Researcher: The target is a transcriptional regulator from Lactococcus, possibly just one domain of it. The site combines a helical face with neighbouring strands and loops.

The target sequence is MKFNIINAIRTNNFNDPDIQNKLISSWNDNQNLVKEAFTMGKTVFGVYHEYESNYKGDYSFSIGIEDFLKGKYDCSSYAWKKYEIDTSDKLGILNTWKIIWDAEEKGNLTRIYDFDLEVYDPNGKIYILVAYR

The starting binder, a nanobody, is QVQLQESGGGLVQPGGSLRLSCTASESLSDNTIMGWYRQISGKERELVARISSDGSLIDYSDSVKGRFTITRDNTKNTVYLQMNSLKRGDTAVYYCNAKSWGPFYAKAIWGQGTQVTVSS

Structure prediction before any mutation:
Amino acid sequence: MKFNIINAIRTNNFNDPDIQNKLISSWNDNQNLVKEAFTMGKTVFGVYHEYESNYKGDYSFSIGIEDFLKGKYDCSSYAWKKYEIDTSDKLGILNTWKIIWDAEEKGNLTRIYDFDLEVYDPNGKIYILVAYR
Amino acid sequence: QVQLQESGGGLVQPGGSLRLSCTASESLSDNTIMGWYRQISGKERELVARISSDGSLIDYSDSVKGRFTITRDNTKNTVYLQMNSLKRGDTAVYYCNAKSWGPFYAKAIWGQGTQVTVSS
């Protein structure tokens, strides 16, 4: 999969009291581009990147849109651990990140921390990809 | 909770026309994309057409371009598929689909399907 990002915000999971508003605003401010992407059968990404350190440090969040021909971000460079999301659970994405963080803390997952993805397919499927070694 | 109900399928001769309708049981959000997919017997479900919430963006499969037209009426929570110049290869079960999204949220809903048969 190849994609381009269309925005960026800077935040922290534990030290930014405005994180929810920033993430929500990222989606809301770009909703017309996201609607266009999905209508045209393209995959959309929540992109976590530019990590200061690990999941406890500062990072950038961006929305990415699939672009097979011109995409600057290329998923083929890494091995990915895939986590499927139960879309009937409103907290499914957050609970899945907590599972990932717990696996890191226990030494069961070693993440690369270049970029990681929430993948939103045009037919309603969601999964998380984390780059690992 | 939201349900999609298709109607308008049936038997038609080659070259004929049908109009499919799909009505949602509740108003859909402004982020909801509606579409039609079909399943030809023995094959995977394939896209026929998708239409954006305000009707401004439309995607057709190559096999139906110029023959089928998708429209929507948000006041009736309904999407339509006008099927002209029907061919025997258009015989399939036609499914309505609605996809919605928001911050940390995506959901797809499928109708039960309506049979379209093109036969002489």

Modeller: Every structure and binding outcome here is computed, not measured. Numbering runs sequentially along each chain, without an antibody scheme. Each step mutates the working design, the best binder so far.

Researcher: Is W101Y, in CDR3, predicted to hurt or help binding?

Modeller: It hurts badly in the prediction. W101 lies against target V34, K35 and F38, and the tyrosine variant has no reliable pose. The smaller ring may cover too little of that surface.

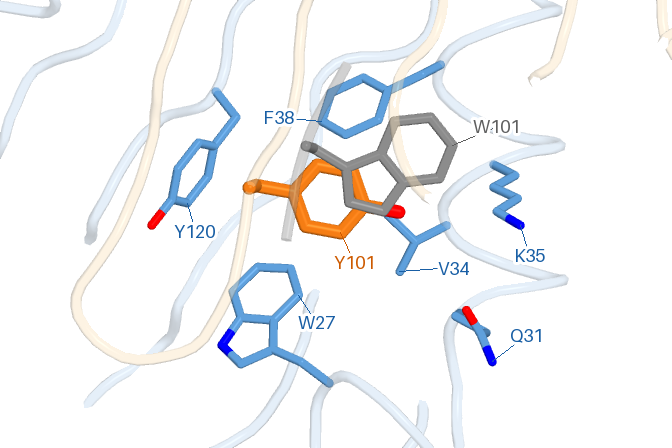
W101Y near target V34, K35 and F38, with the old side chain gray, the new one orange and target residues blue. In every panel, a dashed line is a polar contact in that particular model; a bond that most other predictions lack is treated as absent in the text.

Researcher: Is L57V, in CDR2, predicted to strengthen or weaken binding?

Modeller: To weaken it greatly. Leucine rests on target E36 and T39, whereas the valine variant cannot be placed confidently. Valine is shorter and branches nearer the backbone, which may spoil that fit.

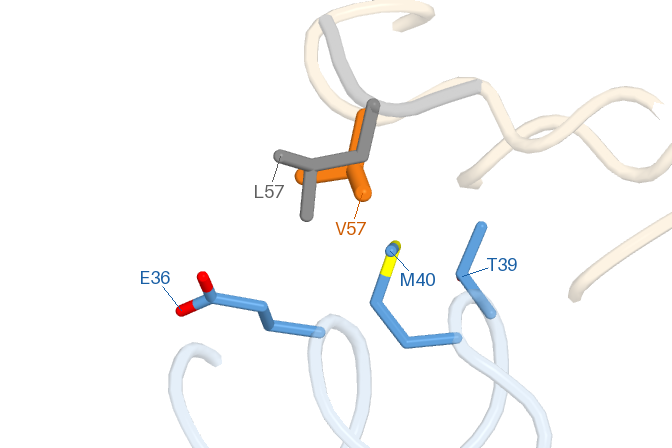
L57V with target E36, T39 and M40.

Researcher: Does W101F raise, lower or preserve predicted binding?

Modeller: It lowers it sharply, again without a dependable pose. Neither smaller aromatic replaces tryptophan on target V34, K35 and F38 in this background.

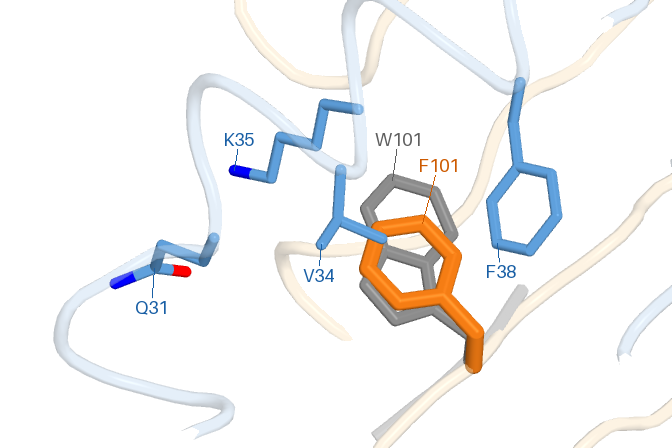
W101F with target V34, K35 and F38.

Researcher: Does R50K+S53V+F104L hurt binding?

Modeller: Yes, predicted binding falls steeply and the pose is uncertain. In CDR2, R50 hydrogen-bonds to the target's T39 backbone and S53 grazes its K35. In CDR3, F104 packs against target L23. Losing arginine's reach or the aromatic ring could matter, but neither change is isolated.

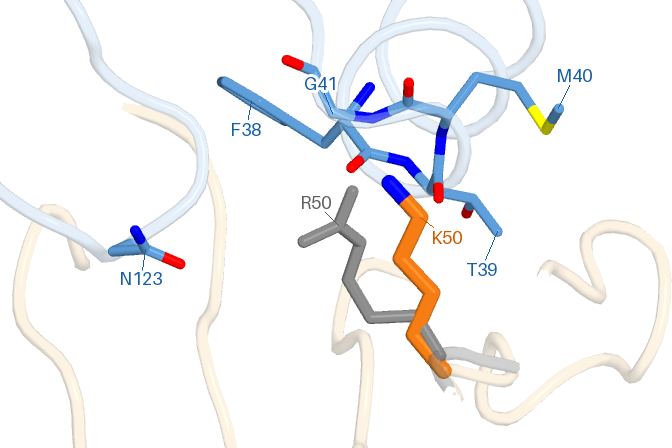
R50K, laid onto the earlier pose, with target T39 and N123.

Researcher: Does I33V+K99N+W101Y sacrifice binding strength?

Modeller: No, predicted strength improves greatly, and this becomes the working design. V33, in CDR1, keeps isoleucine's contacts with target F38 and T39. N99, in CDR3, touches less than lysine did but still bonds to the target's P122 backbone. Y101 leaves target V34 and K35, packs on F38 and P122, and bonds to the D121 and P122 backbones.

W101Y alone scores poorly, so its effect depends on its companions. Perhaps the shorter neighbours make room for tyrosine to reach the target's loop.

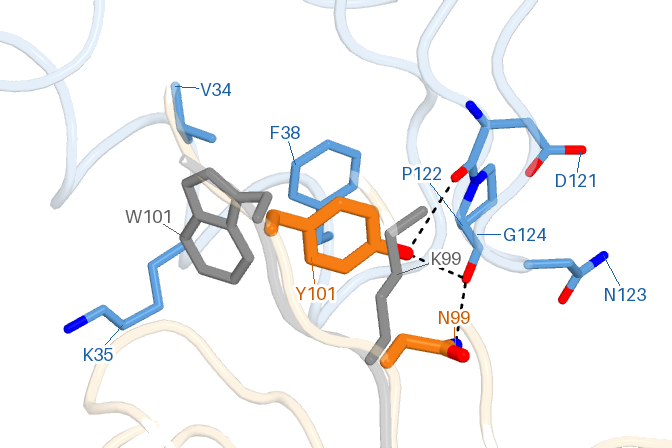
W101Y and K99N with target F38, D121 and P122.

Researcher: Is K107L, in CDR3, likely to gain or lose affinity?

Modeller: Likely to gain, so it is carried forward. Lysine only brushes target G124, and leucine only brushes target T87 and I126. The pose shifts, however: framework Q1 meets target S88, and framework Y37 bonds to the target's P122 backbone, while Y101 loses its bond to target D121. The benefit may come from this repositioning, since leucine's own contacts explain little.

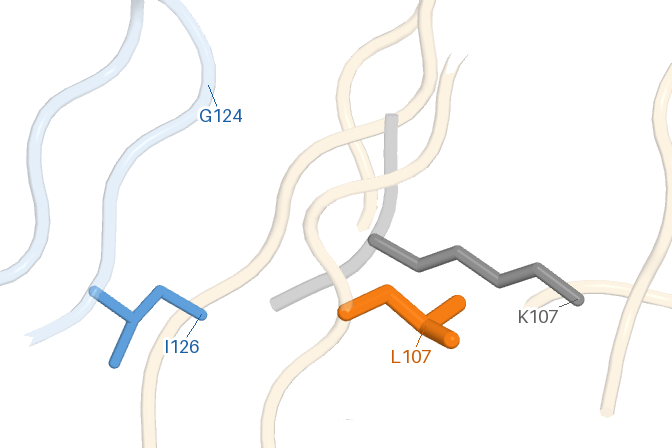
K107L with target G124 and I126.

Researcher: Say whether S52G+L57I+F104W hurts or helps.

Modeller: It hurts predicted binding severely, leaving no trustworthy pose. In CDR2, S52 and L57 both touch target K35 and T39, while F104 sits on target Q20, L23 and I24. Glycine could loosen the loop, isoleucine branches early like valine, and tryptophan may be too bulky. Their effects cannot be separated.

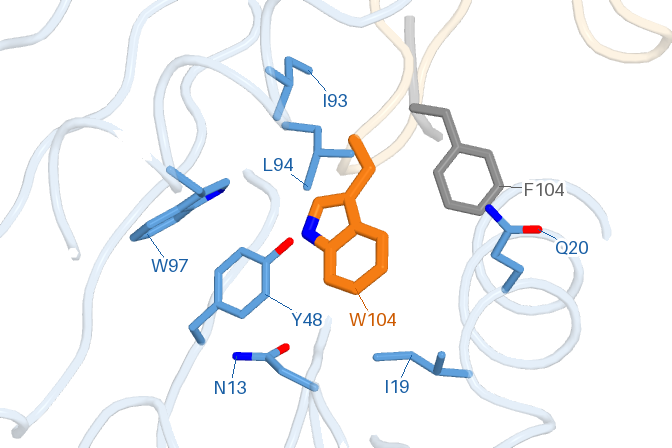
F104W with target I19, Q20 and I93.

Researcher: Is S52P+N97L predicted to strengthen or weaken binding?

Modeller: To strengthen it, and both mutations join the working design. P52 keeps serine's contacts with target K35 and T39, and binder S56 gains a hydrogen bond to that lysine. In CDR3, N97 scarcely reaches the target, whereas L97 packs on its N123 and G124. Binder R50 gains a bond to the target's P122 backbone as N99 loses one. Proline may steady CDR2 while leucine fills a gap, though neither can be credited alone.

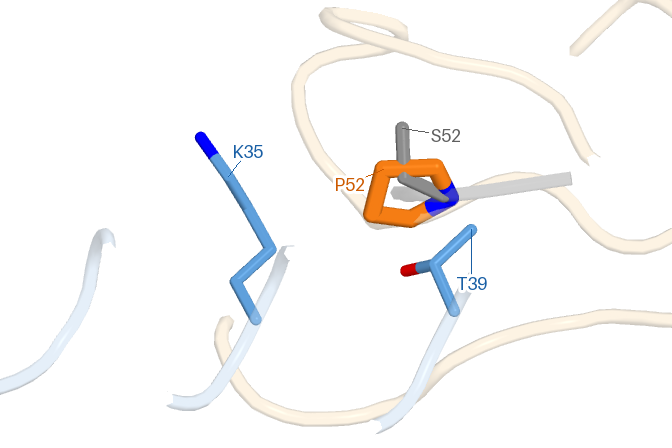
S52P with target K35 and T39.

Researcher: Does Y101G raise, lower or preserve predicted binding?

Modeller: It lowers it drastically, with no convincing pose. Y101 now nestles among target W27, V34, F38 and Y120. Glycine probably leaves that hydrophobic patch empty and makes CDR3 floppier.

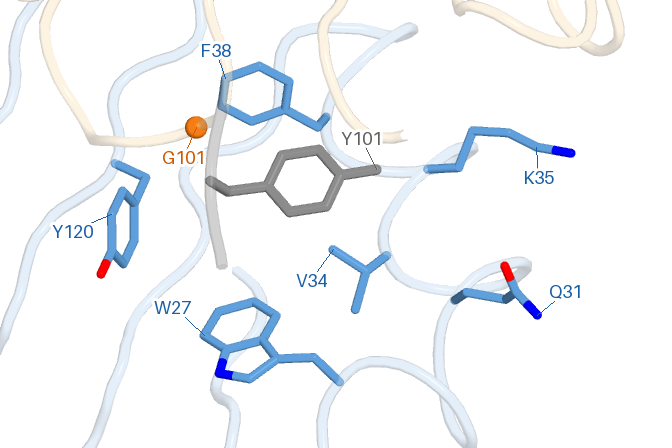
Y101G, laid onto the earlier pose, with target W27, V34, F38 and Y120.

Researcher: Does N99L+Y101F+F104Y hurt binding?

Modeller: Yes, the predicted loss is large. F101 keeps tyrosine's packing partners, but L99 loses asparagine's bond to the target's G124 backbone. Y104 retains target L23 while letting go of Q20 and I24. Binder Y37 and R50 also lose bonds to target N123 and P122, respectively. Keeping a ring at 101 seems insufficient when the surrounding contacts erode.

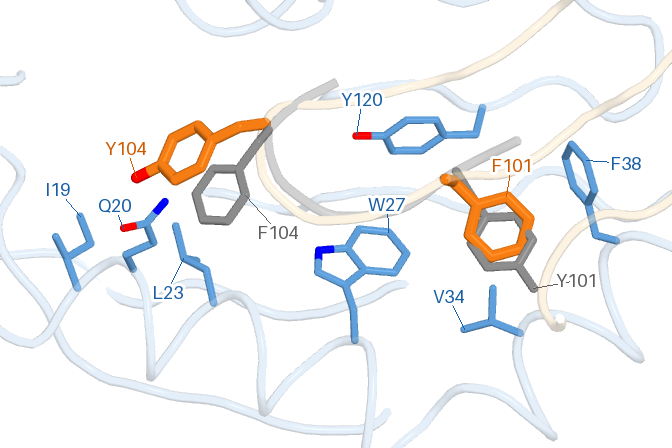
Y101F and F104Y with target L23, W27, F38 and Y120.

Researcher: Does L57I+Y101E+Y105A sacrifice binding strength?

Modeller: Yes, much of it in the prediction, and the pose is unresolved. Glutamate brings a charge to the position facing the target's hydrophobic patch, a plausible cause. But the variant also alters L57, on target E36, T39 and M40, and removes the ring of CDR3's Y105 from target K90.

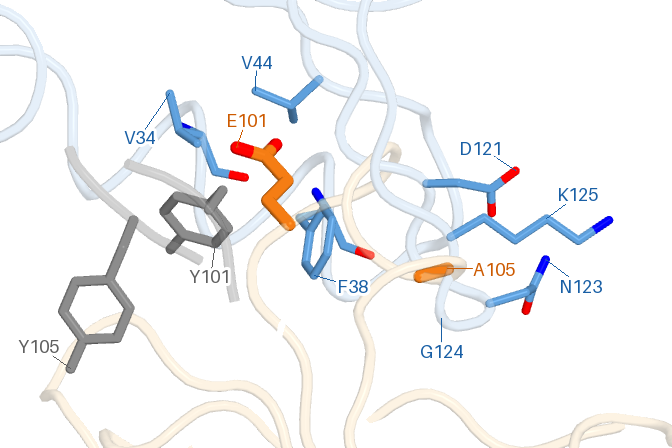
Y101E and Y105A, laid onto the earlier pose, with target V34, F38 and D121.

Researcher: Is L57Y likely to gain or lose affinity?

Modeller: Likely neither; predicted affinity holds, and the working design keeps leucine. Tyrosine still contacts target E36 and T39 but loses M40, and binder S56 loses its bond to target K35. This position apparently accepts extra bulk, which suggests valine's earlier trouble is short reach or early branching.

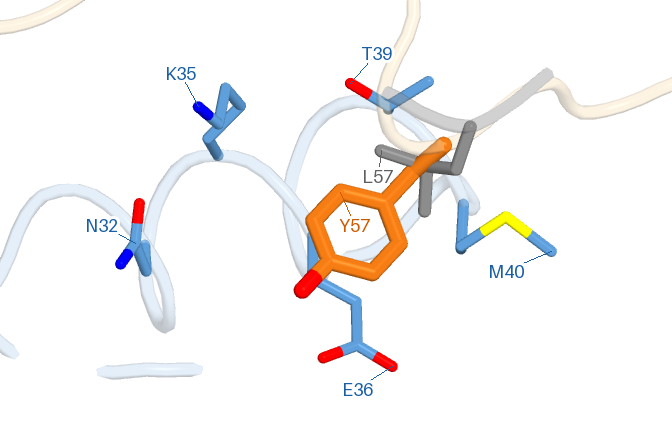
L57Y with target E36, T39 and M40.

Researcher: Is G102R, in CDR3, predicted to hurt or help?

Modeller: To hurt, by a wide margin. The backbone of G102 hydrogen-bonds to target Y120, whereas arginine only skims Y120 and I93. Binder N99 gains bonds, but R50 loses its bond to target P122, and S56 its bond to target K35. The loop probably needs glycine's small size or flexibility to approach closely.

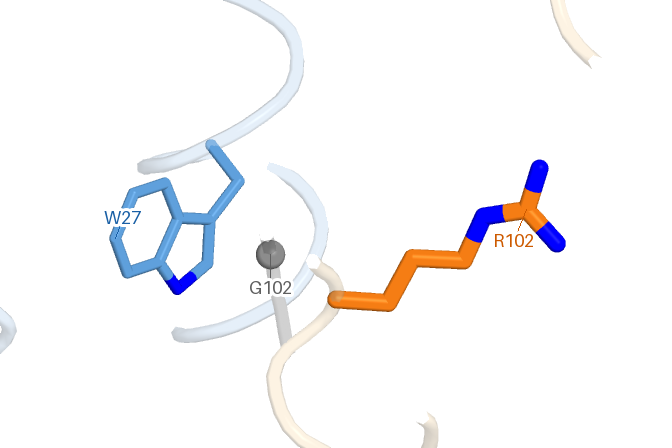
G102R with target W27.

Researcher: Is D59Y+N99L+A108D predicted to strengthen or weaken binding?

Modeller: To weaken it greatly, with no credible pose. D59, in CDR2, touches target M40, and N99 bonds to the target's G124 backbone. A108, in CDR3, fits against target G124 and I126 while its backbone bonds to target T87. Aspartate may be unwelcome in that snug spot, and leucine cannot make side-chain hydrogen bonds, but the cause remains open.

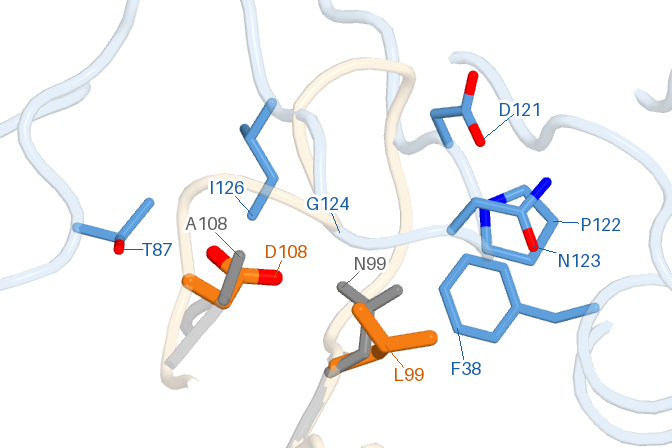
N99L and A108D, laid onto the earlier pose, with target T87, G124 and I126.

Researcher: Does P52V+S56Y+Y105F raise, lower or preserve predicted binding?

Modeller: It lowers it substantially. V52 keeps target K35 but loses T39. Y56 gives up serine's bond to K35, and F105 no longer holds target K90. Binder D54 also loses its salt bridge to K35, so a disrupted arrangement around that lysine may contribute.

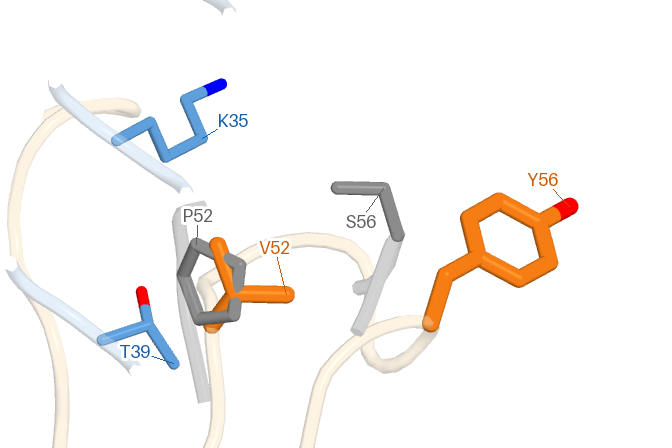
P52V and S56Y with target K35 and T39.

Researcher: Which design is best overall?

Modeller: The one carrying I33V+S52P+N97L+K99N+W101Y+K107L. It has a confidently modelled interface and is predicted to bind far better than the start.

Its sequence is QVQLQESGGGLVQPGGSLRLSCTASESLSDNTVMGWYRQISGKERELVARIPSDGSLIDYSDSVKGRFTITRDNTKNTVYLQMNSLKRGDTAVYYCLANSYGPFYALAIWGQGTQVTVSS

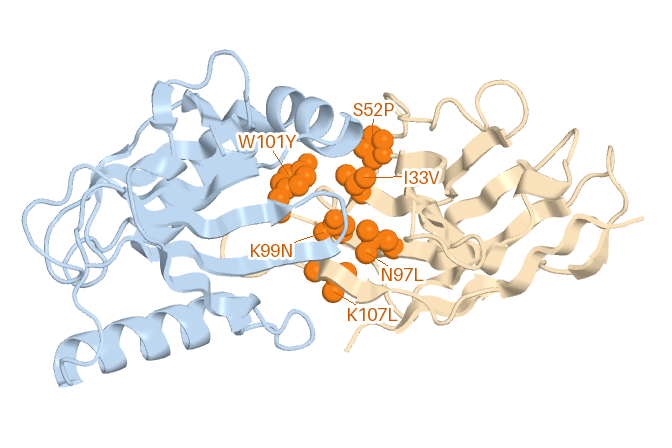
The final complex, with the target pale blue, the binder pale orange and side chains that differ from the start as orange spheres.

Researcher: What does this target want from a binder?

Modeller: The predictions favor a CDR3 that covers the hydrophobic face: Y101, accompanied by V33 and N99, against target W27, V34, F38 and Y120, with P103 and F104 around target I24. They favor glycine at 102, bonding through its backbone to target Y120. The target's P122 to G124 loop takes hydrogen bonds from binder Y37, R50 and N99, plus packing from L97. Nearby, the best design has a small A108 and an uncharged L107.

In CDR2, they favor P52 beside the acidic D54 and polar S56, which engage target K35, and leucine or tyrosine at 57. They disfavor valine at 57, glycine at 101, arginine at 102, and shrinking W101 on its own. Other substitutions, including glutamate at 101 and leucine at 99, fare poorly in combinations, so their individual costs are uncertain.